The target was a polymerase nucleotidyl transferase domain-containing protein from Acidobacteriota, possibly just one domain of it. Its binding site combined a helical face bearing aromatic and charged side chains with a neighboring strand and loops.

Target sequence: MRPEIESKRERIAEICRKYHVRRLAVFGSAVRSDFDPKHSDIDLLLELGSTLETRAEDYFGFTREVEELFGRDVDIVESGAVKNRIVREEIDRTKVLLYAA

Starting nanobody (VHH): QVQLVESGGGLVQAGGSLRLSCAASGSGISVLYAGWYRQAPGKQREVVATSADRGGTYYADSVKGRFTISRDNDKNTVDLQMNNLKPEDTADYYCRASISTAITPSRNYWGQGTQVTVSS

Backbone model:
């Protein structure tokens, strides 16, 4: 796992509680120790515990604060929404839990 | 390549109406979450309305009863009907959406913005 993600676990947990996140995991290149100075994206697997009425605002608020925390864009995949088998298999192979409510 | 394009902004007198439209380009895309945000000069960007593909809608208190967000998943559009406009609604309006394709996970996108000016 990249050190910049690991060092921010406590702040990530605060953001997760604020936006009603049930589970959050990191996957893909952010889990690997590969060095790529041009690689900018962090891939997150998100499970929200929000009500249906609040889901969109929690999703966008979570995204905004996590992007502010890391100073870059993040790619978010919501649990249960992944239809592409190749993407699903990579997530399952590489995911590392960051937060669970 | 996925892109959001807003339209429908302009100058309108107080009490008038405008309809903003946000079109997501691309074949085989799914719009999961969408929303309209606004930023007045010298202020922070704020949420106006949001909609989830399989969920409810949210409206900021300042626009409830006057604005309506709607989605067309066949056209991949997200519209904001703005009625009874007030000078304090003057701002740049931005569409935001979370969009996935058959081969990519969802990403968040912003439109370039469309300006709404409400004169008294």
């Amino acid at each position: 796992m990249r050190p910049e993600i690991e060092s921010k676990r406590e702040r990530i947990a605060e953001i997760c509680r604020k936006y009603h996140v049930r589970r959050l995991a990191v996957f893909g290149s952010a889990v690997r120790s590969d060095f790529d100075p041009k690689h900018s994206d962090i891939d997150l697997l998100l499970e929200l515990g929000s009500t249906l009425e609040t889901r969109a605002e929690d999703y966008f608020g979570f995204t905004r604060e996590v992007e502010e925390l890391f100073g870059r864009d993040v790619d978010i995949v919501e649990s249960g929404a992944v239809k592409n088998r190749i993407v699903r298999e990579e997530i399952d192979r590489t995911k590392v839990l960051l937060y669970a409510a | 390549q996925v892109q959001l394009v807003e339209s429908g902004g302009g100058l309108v007198q107080a009490g008038g109406s405008l309809r903003l439209s946000c079109a997501a380009s691309g074949s085989g895309i799914s719009v999961l979450y969408a929303g309209w945000y606004r930023q007045a000069p010298g202020k922070q960007r704020e949420v106006v309305a949001t909609s989830a593909d399989r969920g409810g809608t949210y409206y900021a208190d300042s626009v409830k009863g006057r604005f309506t967000i709607s989605r067309d998943n066949d056209k991949n559009t997200v519209d904001l009907q703005m009625n009874n406009l007030k000078p304090e609604d003057t701002a740049d309006y931005y569409c935001r959406a979370s969009i996935s394709t058959a081969i990519t996970p969802s990403r968040n996108y912003w439109g370039q913005g469309t300006q709404v000016t409400v004169s008294s």

Residues are numbered sequentially along each chain, without an antibody numbering scheme. All structures and binding effects here were computed, not measured. Each design was compared with the reference, the best design up to that point, initially the starting nanobody.

## Design 1

A52M/G56A/R107N was predicted to destabilize the complex, and no reliable pose emerged. In the reference, binder Gly56 had formed a backbone hydrogen bond with target Leu52, and CDR3 Arg107 had made salt bridges to target Asp41 and Asp75. Removing that charge may have hurt, though the swaps were not separated.

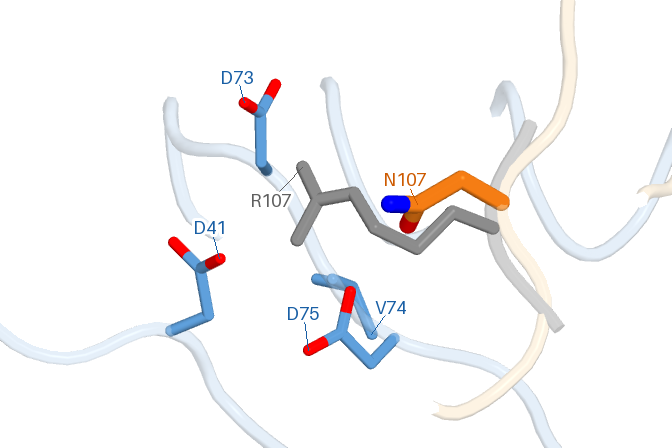
R107N near target Asp41 and Asp75, with the old side chain gray, the new one orange and target residues blue. Here and below, any dashes link polar atoms that lie close in one sampled model; some don't hold up in repeat predictions, and the text doesn't count them.

## Design 2

For S51G/G55S/S98A, the predicted effect was neutral. CDR3 Ala98 lacked the serine's hydrogen bond to target Tyr59 but still rested against the ring. The two CDR2 positions only grazed the target, before and after.

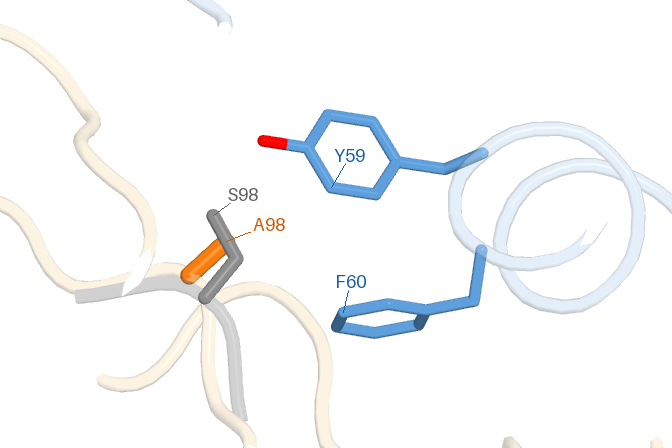
S98A beside target Tyr59 and Phe60.

## Design 3

G28D/Y58E/I103Y left predicted stability about the same. CDR2 Glu58 lay against target Glu57, an unfavorable pairing of charges, perhaps offset by new packing of binder Thr50 and Ala52 on target Ala56. Binder positions 28 and 103 still made little or no contact.

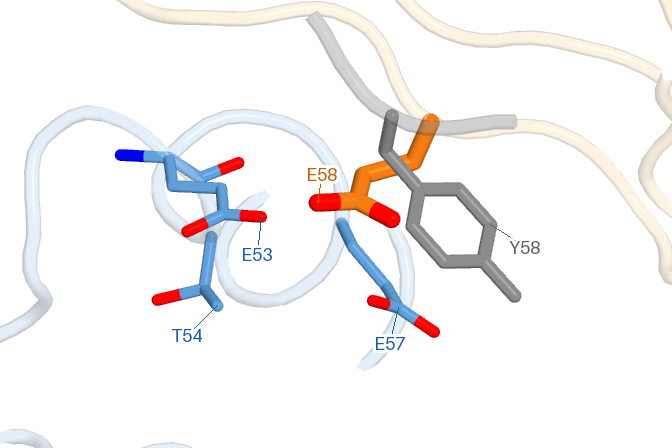
Y58E near target Glu53 and Glu57.

## Design 4

A52D/R54K/I103V had no appreciable predicted effect. In CDR2, Lys54 settled against target Leu52, while Asp52 approached target Arg55 without forming a salt bridge. Binder Val103 stayed peripheral.

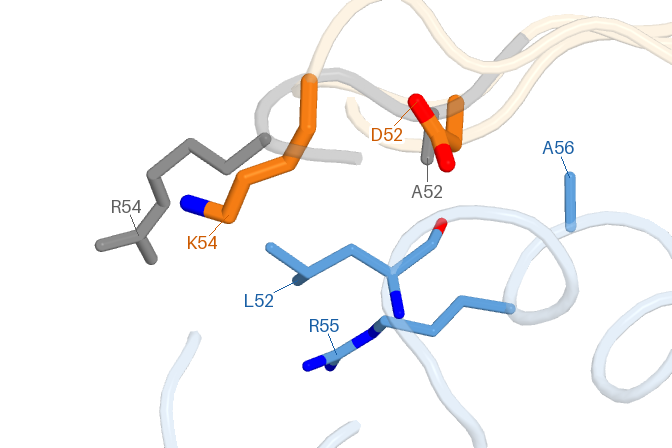
A52D and R54K beside target Leu52, Arg55 and Ala56.

## Design 5

The predicted effect of R54K/T104R/N108Q was also neutral. CDR3 Asn108 had hydrogen-bonded to target Tyr59 and Thr63. The longer glutamine kept the Thr63 bond and exchanged Tyr59 for packing on Phe60 and Thr63, apparently an even trade. The other new side chains scarcely reached the target.

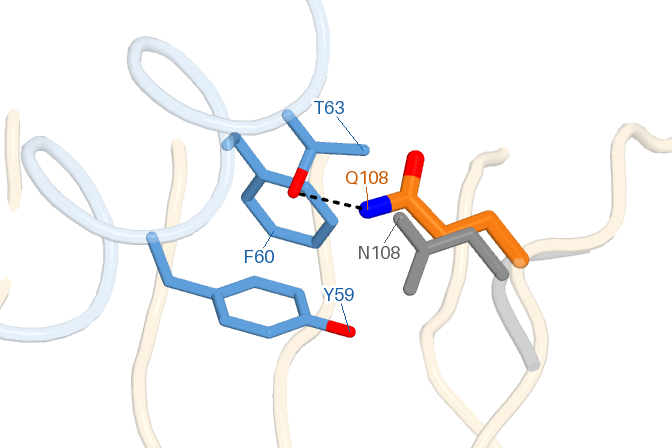
N108Q among target Tyr59, Phe60 and Thr63.

## Design 6

With A52D/A102P, predicted stability hardly moved. Binder Asp52 now formed a salt bridge with target Arg55, but binder Arg54 came close to that same positive charge. CDR3 Pro102 lost the alanine's backbone hydrogen bond to target Asn84, so gains and losses may have cancelled.

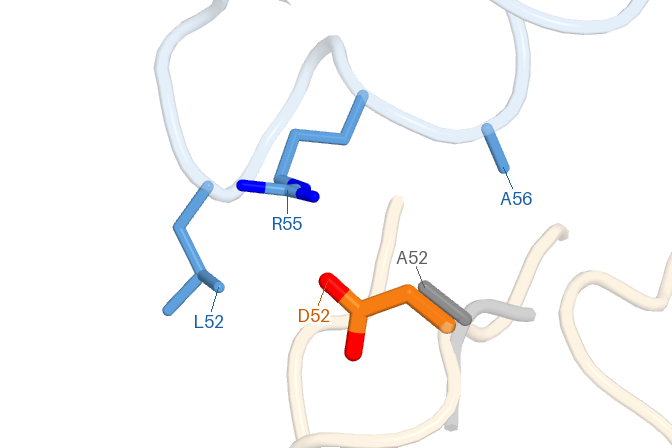
A52D near target Leu52, Arg55 and Ala56.

## Design 7

Y58G alone was predicted to stabilize the complex greatly, and this design became the reference. The CDR2 tyrosine had only brushed target Glu53 and Glu57. Without it, binder Thr50 packed on target Ala56 and Phe60, and binder Ala52 on Ala56, although some framework and CDR3 contacts disappeared. Removing the side chain probably let CDR2 sit more snugly on the helix.

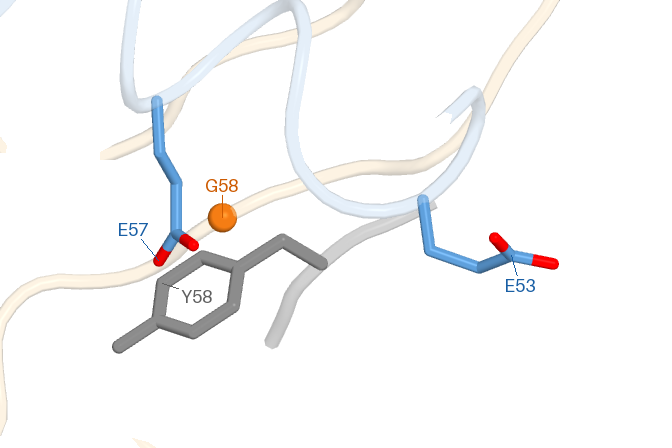
Y58G opposite target Glu53 and Glu57.

## Design 8

S51Y/Y59W/N108R had a strongly negative predicted effect. Binder Asn108 had by now linked target Tyr59, Val74 and Asp75 through hydrogen bonds. Arginine kept the Val74 bond and gained a salt bridge to target Glu67, but dropped the others. The enlarged CDR2 residues added no useful contact, and binder Tyr33 and Thr50 lost packing on the helix, suggesting a disturbed fit.

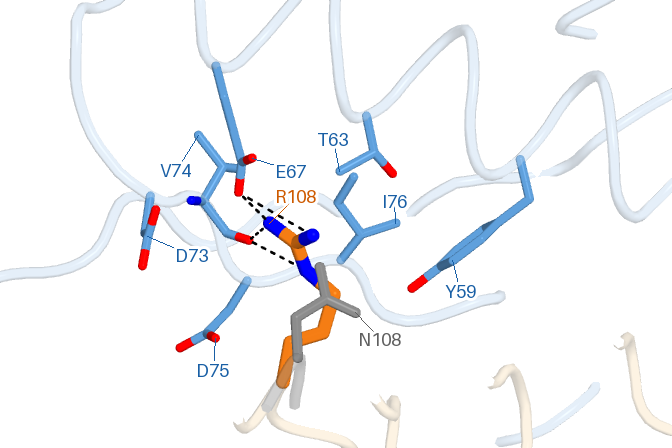
N108R near target Tyr59, Glu67, Val74 and Asp75.

## Design 9

T57I/G58A/P105D was predicted to destabilize the complex severely, leaving no dependable pose. CDR3 Pro105 had rested on target Val77 and Val87, a hydrophobic patch poorly suited to aspartate. Adding a methyl group at binder position 58 could also have contributed.

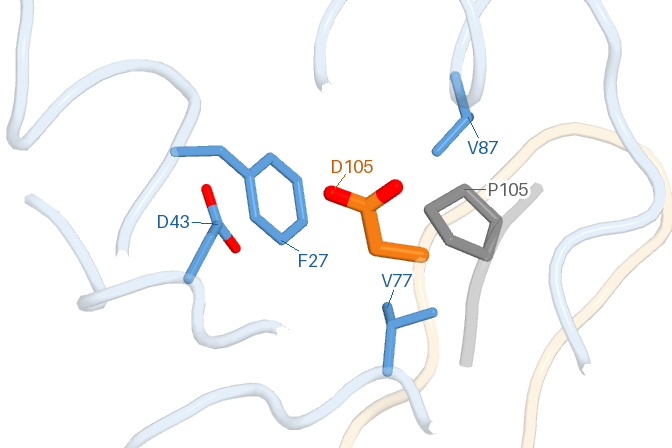
P105D beside target Val77 and Val87.

## Design 10

The predicted effect of A52D/Y59V was positive, and both swaps joined the reference. Binder Asp52 formed a salt bridge with target Arg55 while still packing on Ala56. Binder Val59, like the tyrosine, only skimmed target Glu57. Binder Thr50 gained packing on that glutamate, while binder Gly56 lost its backbone bond. Since A52D had appeared in neutral designs, any benefit may have depended on Gly58 or Val59.

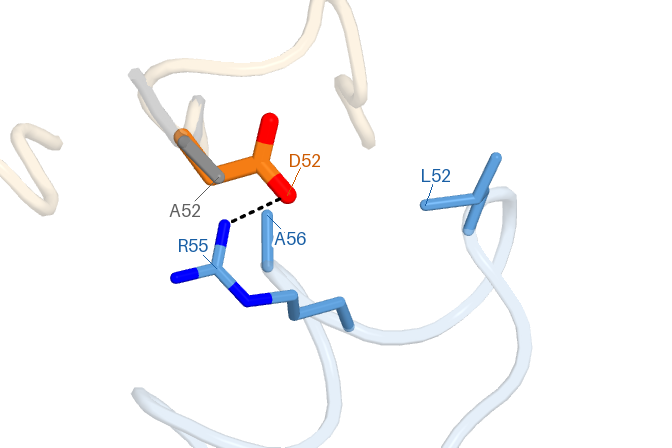
A52D beside target Arg55 and Ala56.

## Design 11

T57G made essentially no predicted difference. This CDR2 position lay at the edge of the interface with either residue, and the loss of packing between binder Thr50 and target Glu57 carried no evident cost.

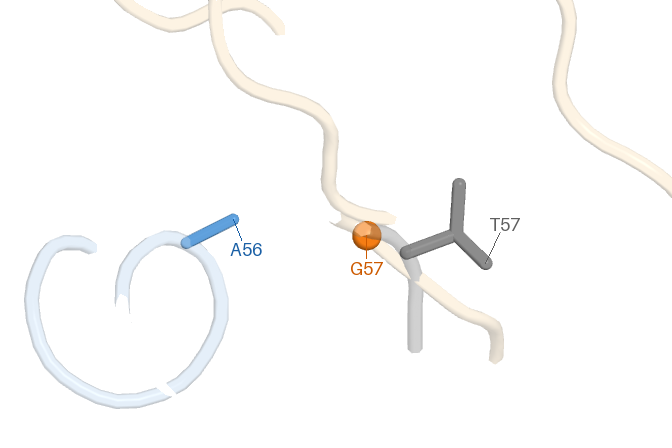
T57G near target Ala56.

## Design 12

For G35R/I103V/R107G, the predicted effect was strongly negative, and the complex could not be modelled reliably. CDR1 Gly35 had lain near target Phe60, where arginine might not fit, and binder Arg107 had packed on target Asp75. I103V, already seen in a neutral design, was a less likely cause.

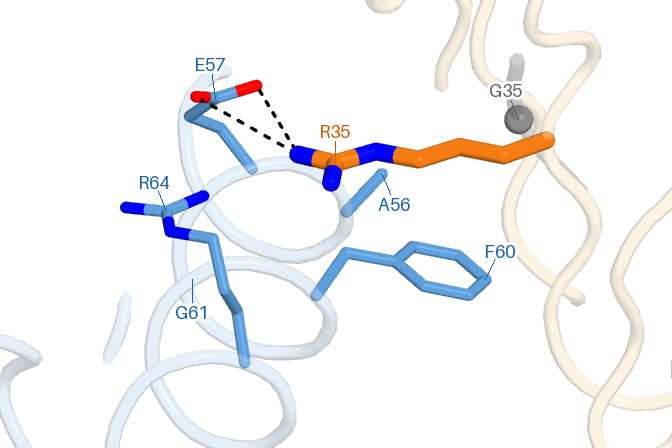
G35R near target Glu57, Phe60 and Arg64.

## Design 13

Y33W/D52W/V59N sharply reduced predicted stability and yielded no trustworthy pose. CDR1 Tyr33 had hydrogen-bonded to target Arg55 and Glu78 while nestling against Ala56, Tyr59 and Phe60. Tryptophan is larger and lacks its hydroxyl. A second tryptophan removed the charge that paired binder Asp52 with Arg55, so either swap could have been costly.

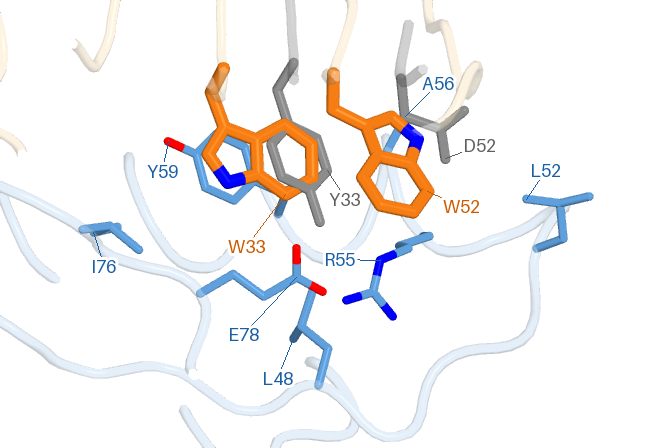
Y33W and D52W near target Arg55, Ala56, Tyr59 and Glu78.

## Design 14

G58F/P105L/Y109L was predicted to destabilize the complex markedly. Binder Phe58 packed on target Glu57, but the Asp52 salt bridge and Thr50's contact with target Phe60 vanished, consistent with bulk displacing CDR2. Binder Leu105 kept target Val77 and traded Val87 for Phe27 and Arg32. Binder position 109 made no lasting contact.

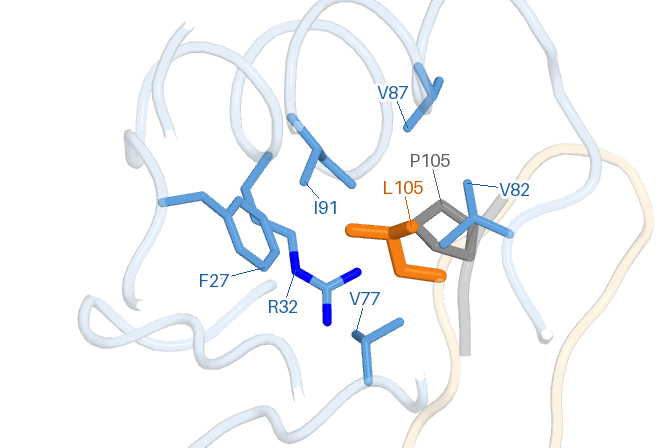
P105L among target Phe27, Arg32, Val77 and Val87.

## Design 15

A large negative effect was predicted for R54Y/G58Y/A102G, with no convincing pose. Binder Arg54 had packed on target Arg55 despite their like charges, while Ala102 had only slight contact with target Asn84. Restoring Tyr58 reversed the earlier favorable swap and was a plausible contributor.

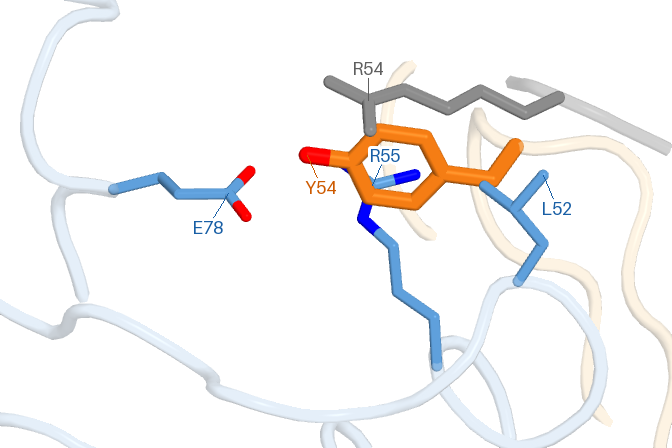
R54Y near target Leu52, Arg55 and Glu78, with the variant laid onto the earlier design's pose.

## Design 16

The predicted effect of D53Q/S106G/R107A was heavily negative. Each swap removed an interaction: binder Asp53's salt bridge to target Arg55, Ser106's hydrogen bond to the backbone of target Ile76, and Arg107's packing on target Asp75. Loosening the hold on both helix and strand probably explained the result.

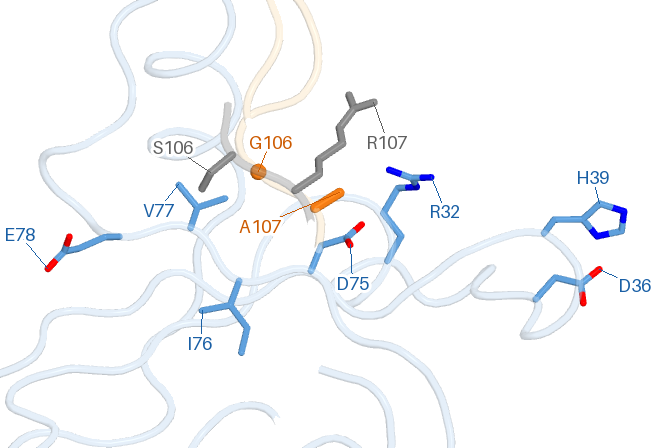
R107A and S106G along target Asp75, Ile76 and Val77.

## Design 17

T50S/S98T/A102P was predicted to stabilize the complex, and all three swaps were kept. CDR3 Thr98 packed on target Tyr59 and restored a hydrogen bond that serine no longer made in the reference. Binder Ser50 retained the threonine's packing on target Ala56, Glu57 and Phe60, and Pro102 remained peripheral. The regained bond may have helped, though no swap was tested alone.

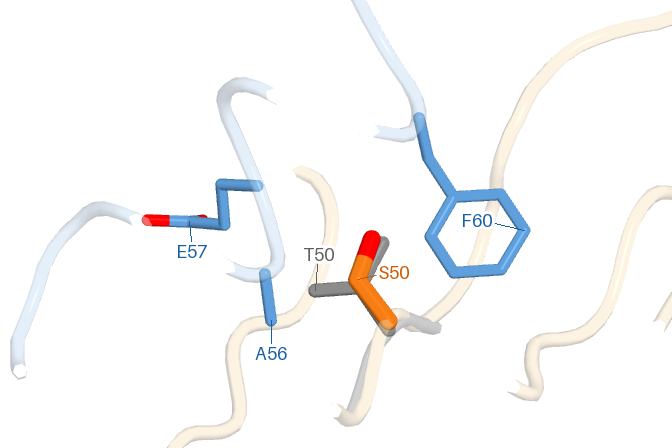
T50S against target Ala56, Glu57 and Phe60.

## The resulting nanobody

Design 17 was the best overall. It carried T50S/A52D/Y58G/Y59V/S98T/A102P, had a confidently modelled interface, and was predicted to bind far better than the starting nanobody.

Final sequence: QVQLVESGGGLVQAGGSLRLSCAASGSGISVLYAGWYRQAPGKQREVVASSDDRGGTGVADSVKGRFTISRDNDKNTVDLQMNNLKPEDTADYYCRATISTPITPSRNYWGQGTQVTVSS

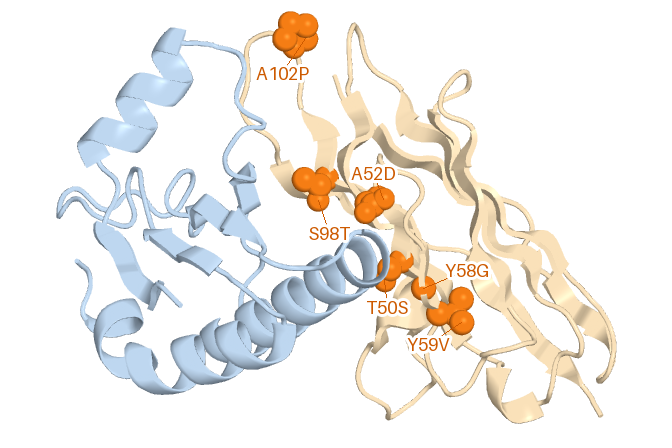
The final complex, with the target pale blue, the binder pale orange and side chains that differ from the start as orange spheres.

## What this target favors

On the target helix, the predictions favored tyrosine at binder position 33, bonding to Arg55 and Glu78, and aspartates at 52 and 53 facing Arg55. They also favored small hydroxyl-bearing residues at binder 50, against Ala56 and Phe60, and at 98, against Tyr59. Glycine at binder 58 gave the only gain traceable to a single swap. Binder Tyr37 and Val47 covered target Phe60, and binder Arg96 paired with target Glu67.

Along the target strand, the favored CDR3 kept compact, nonpolar Pro105 on Val77 and Val87, Arg107 against Asp75, and Ser106 and Asn108 hydrogen-bonding to the backbone.

The predictions argued against bulk at binder positions 33, 35, 52 and 58, against replacing Pro105, and against shortening Asp53's or Arg107's reach to the target by removing their charges. These cautions came from combined swaps, so individual blame remained uncertain.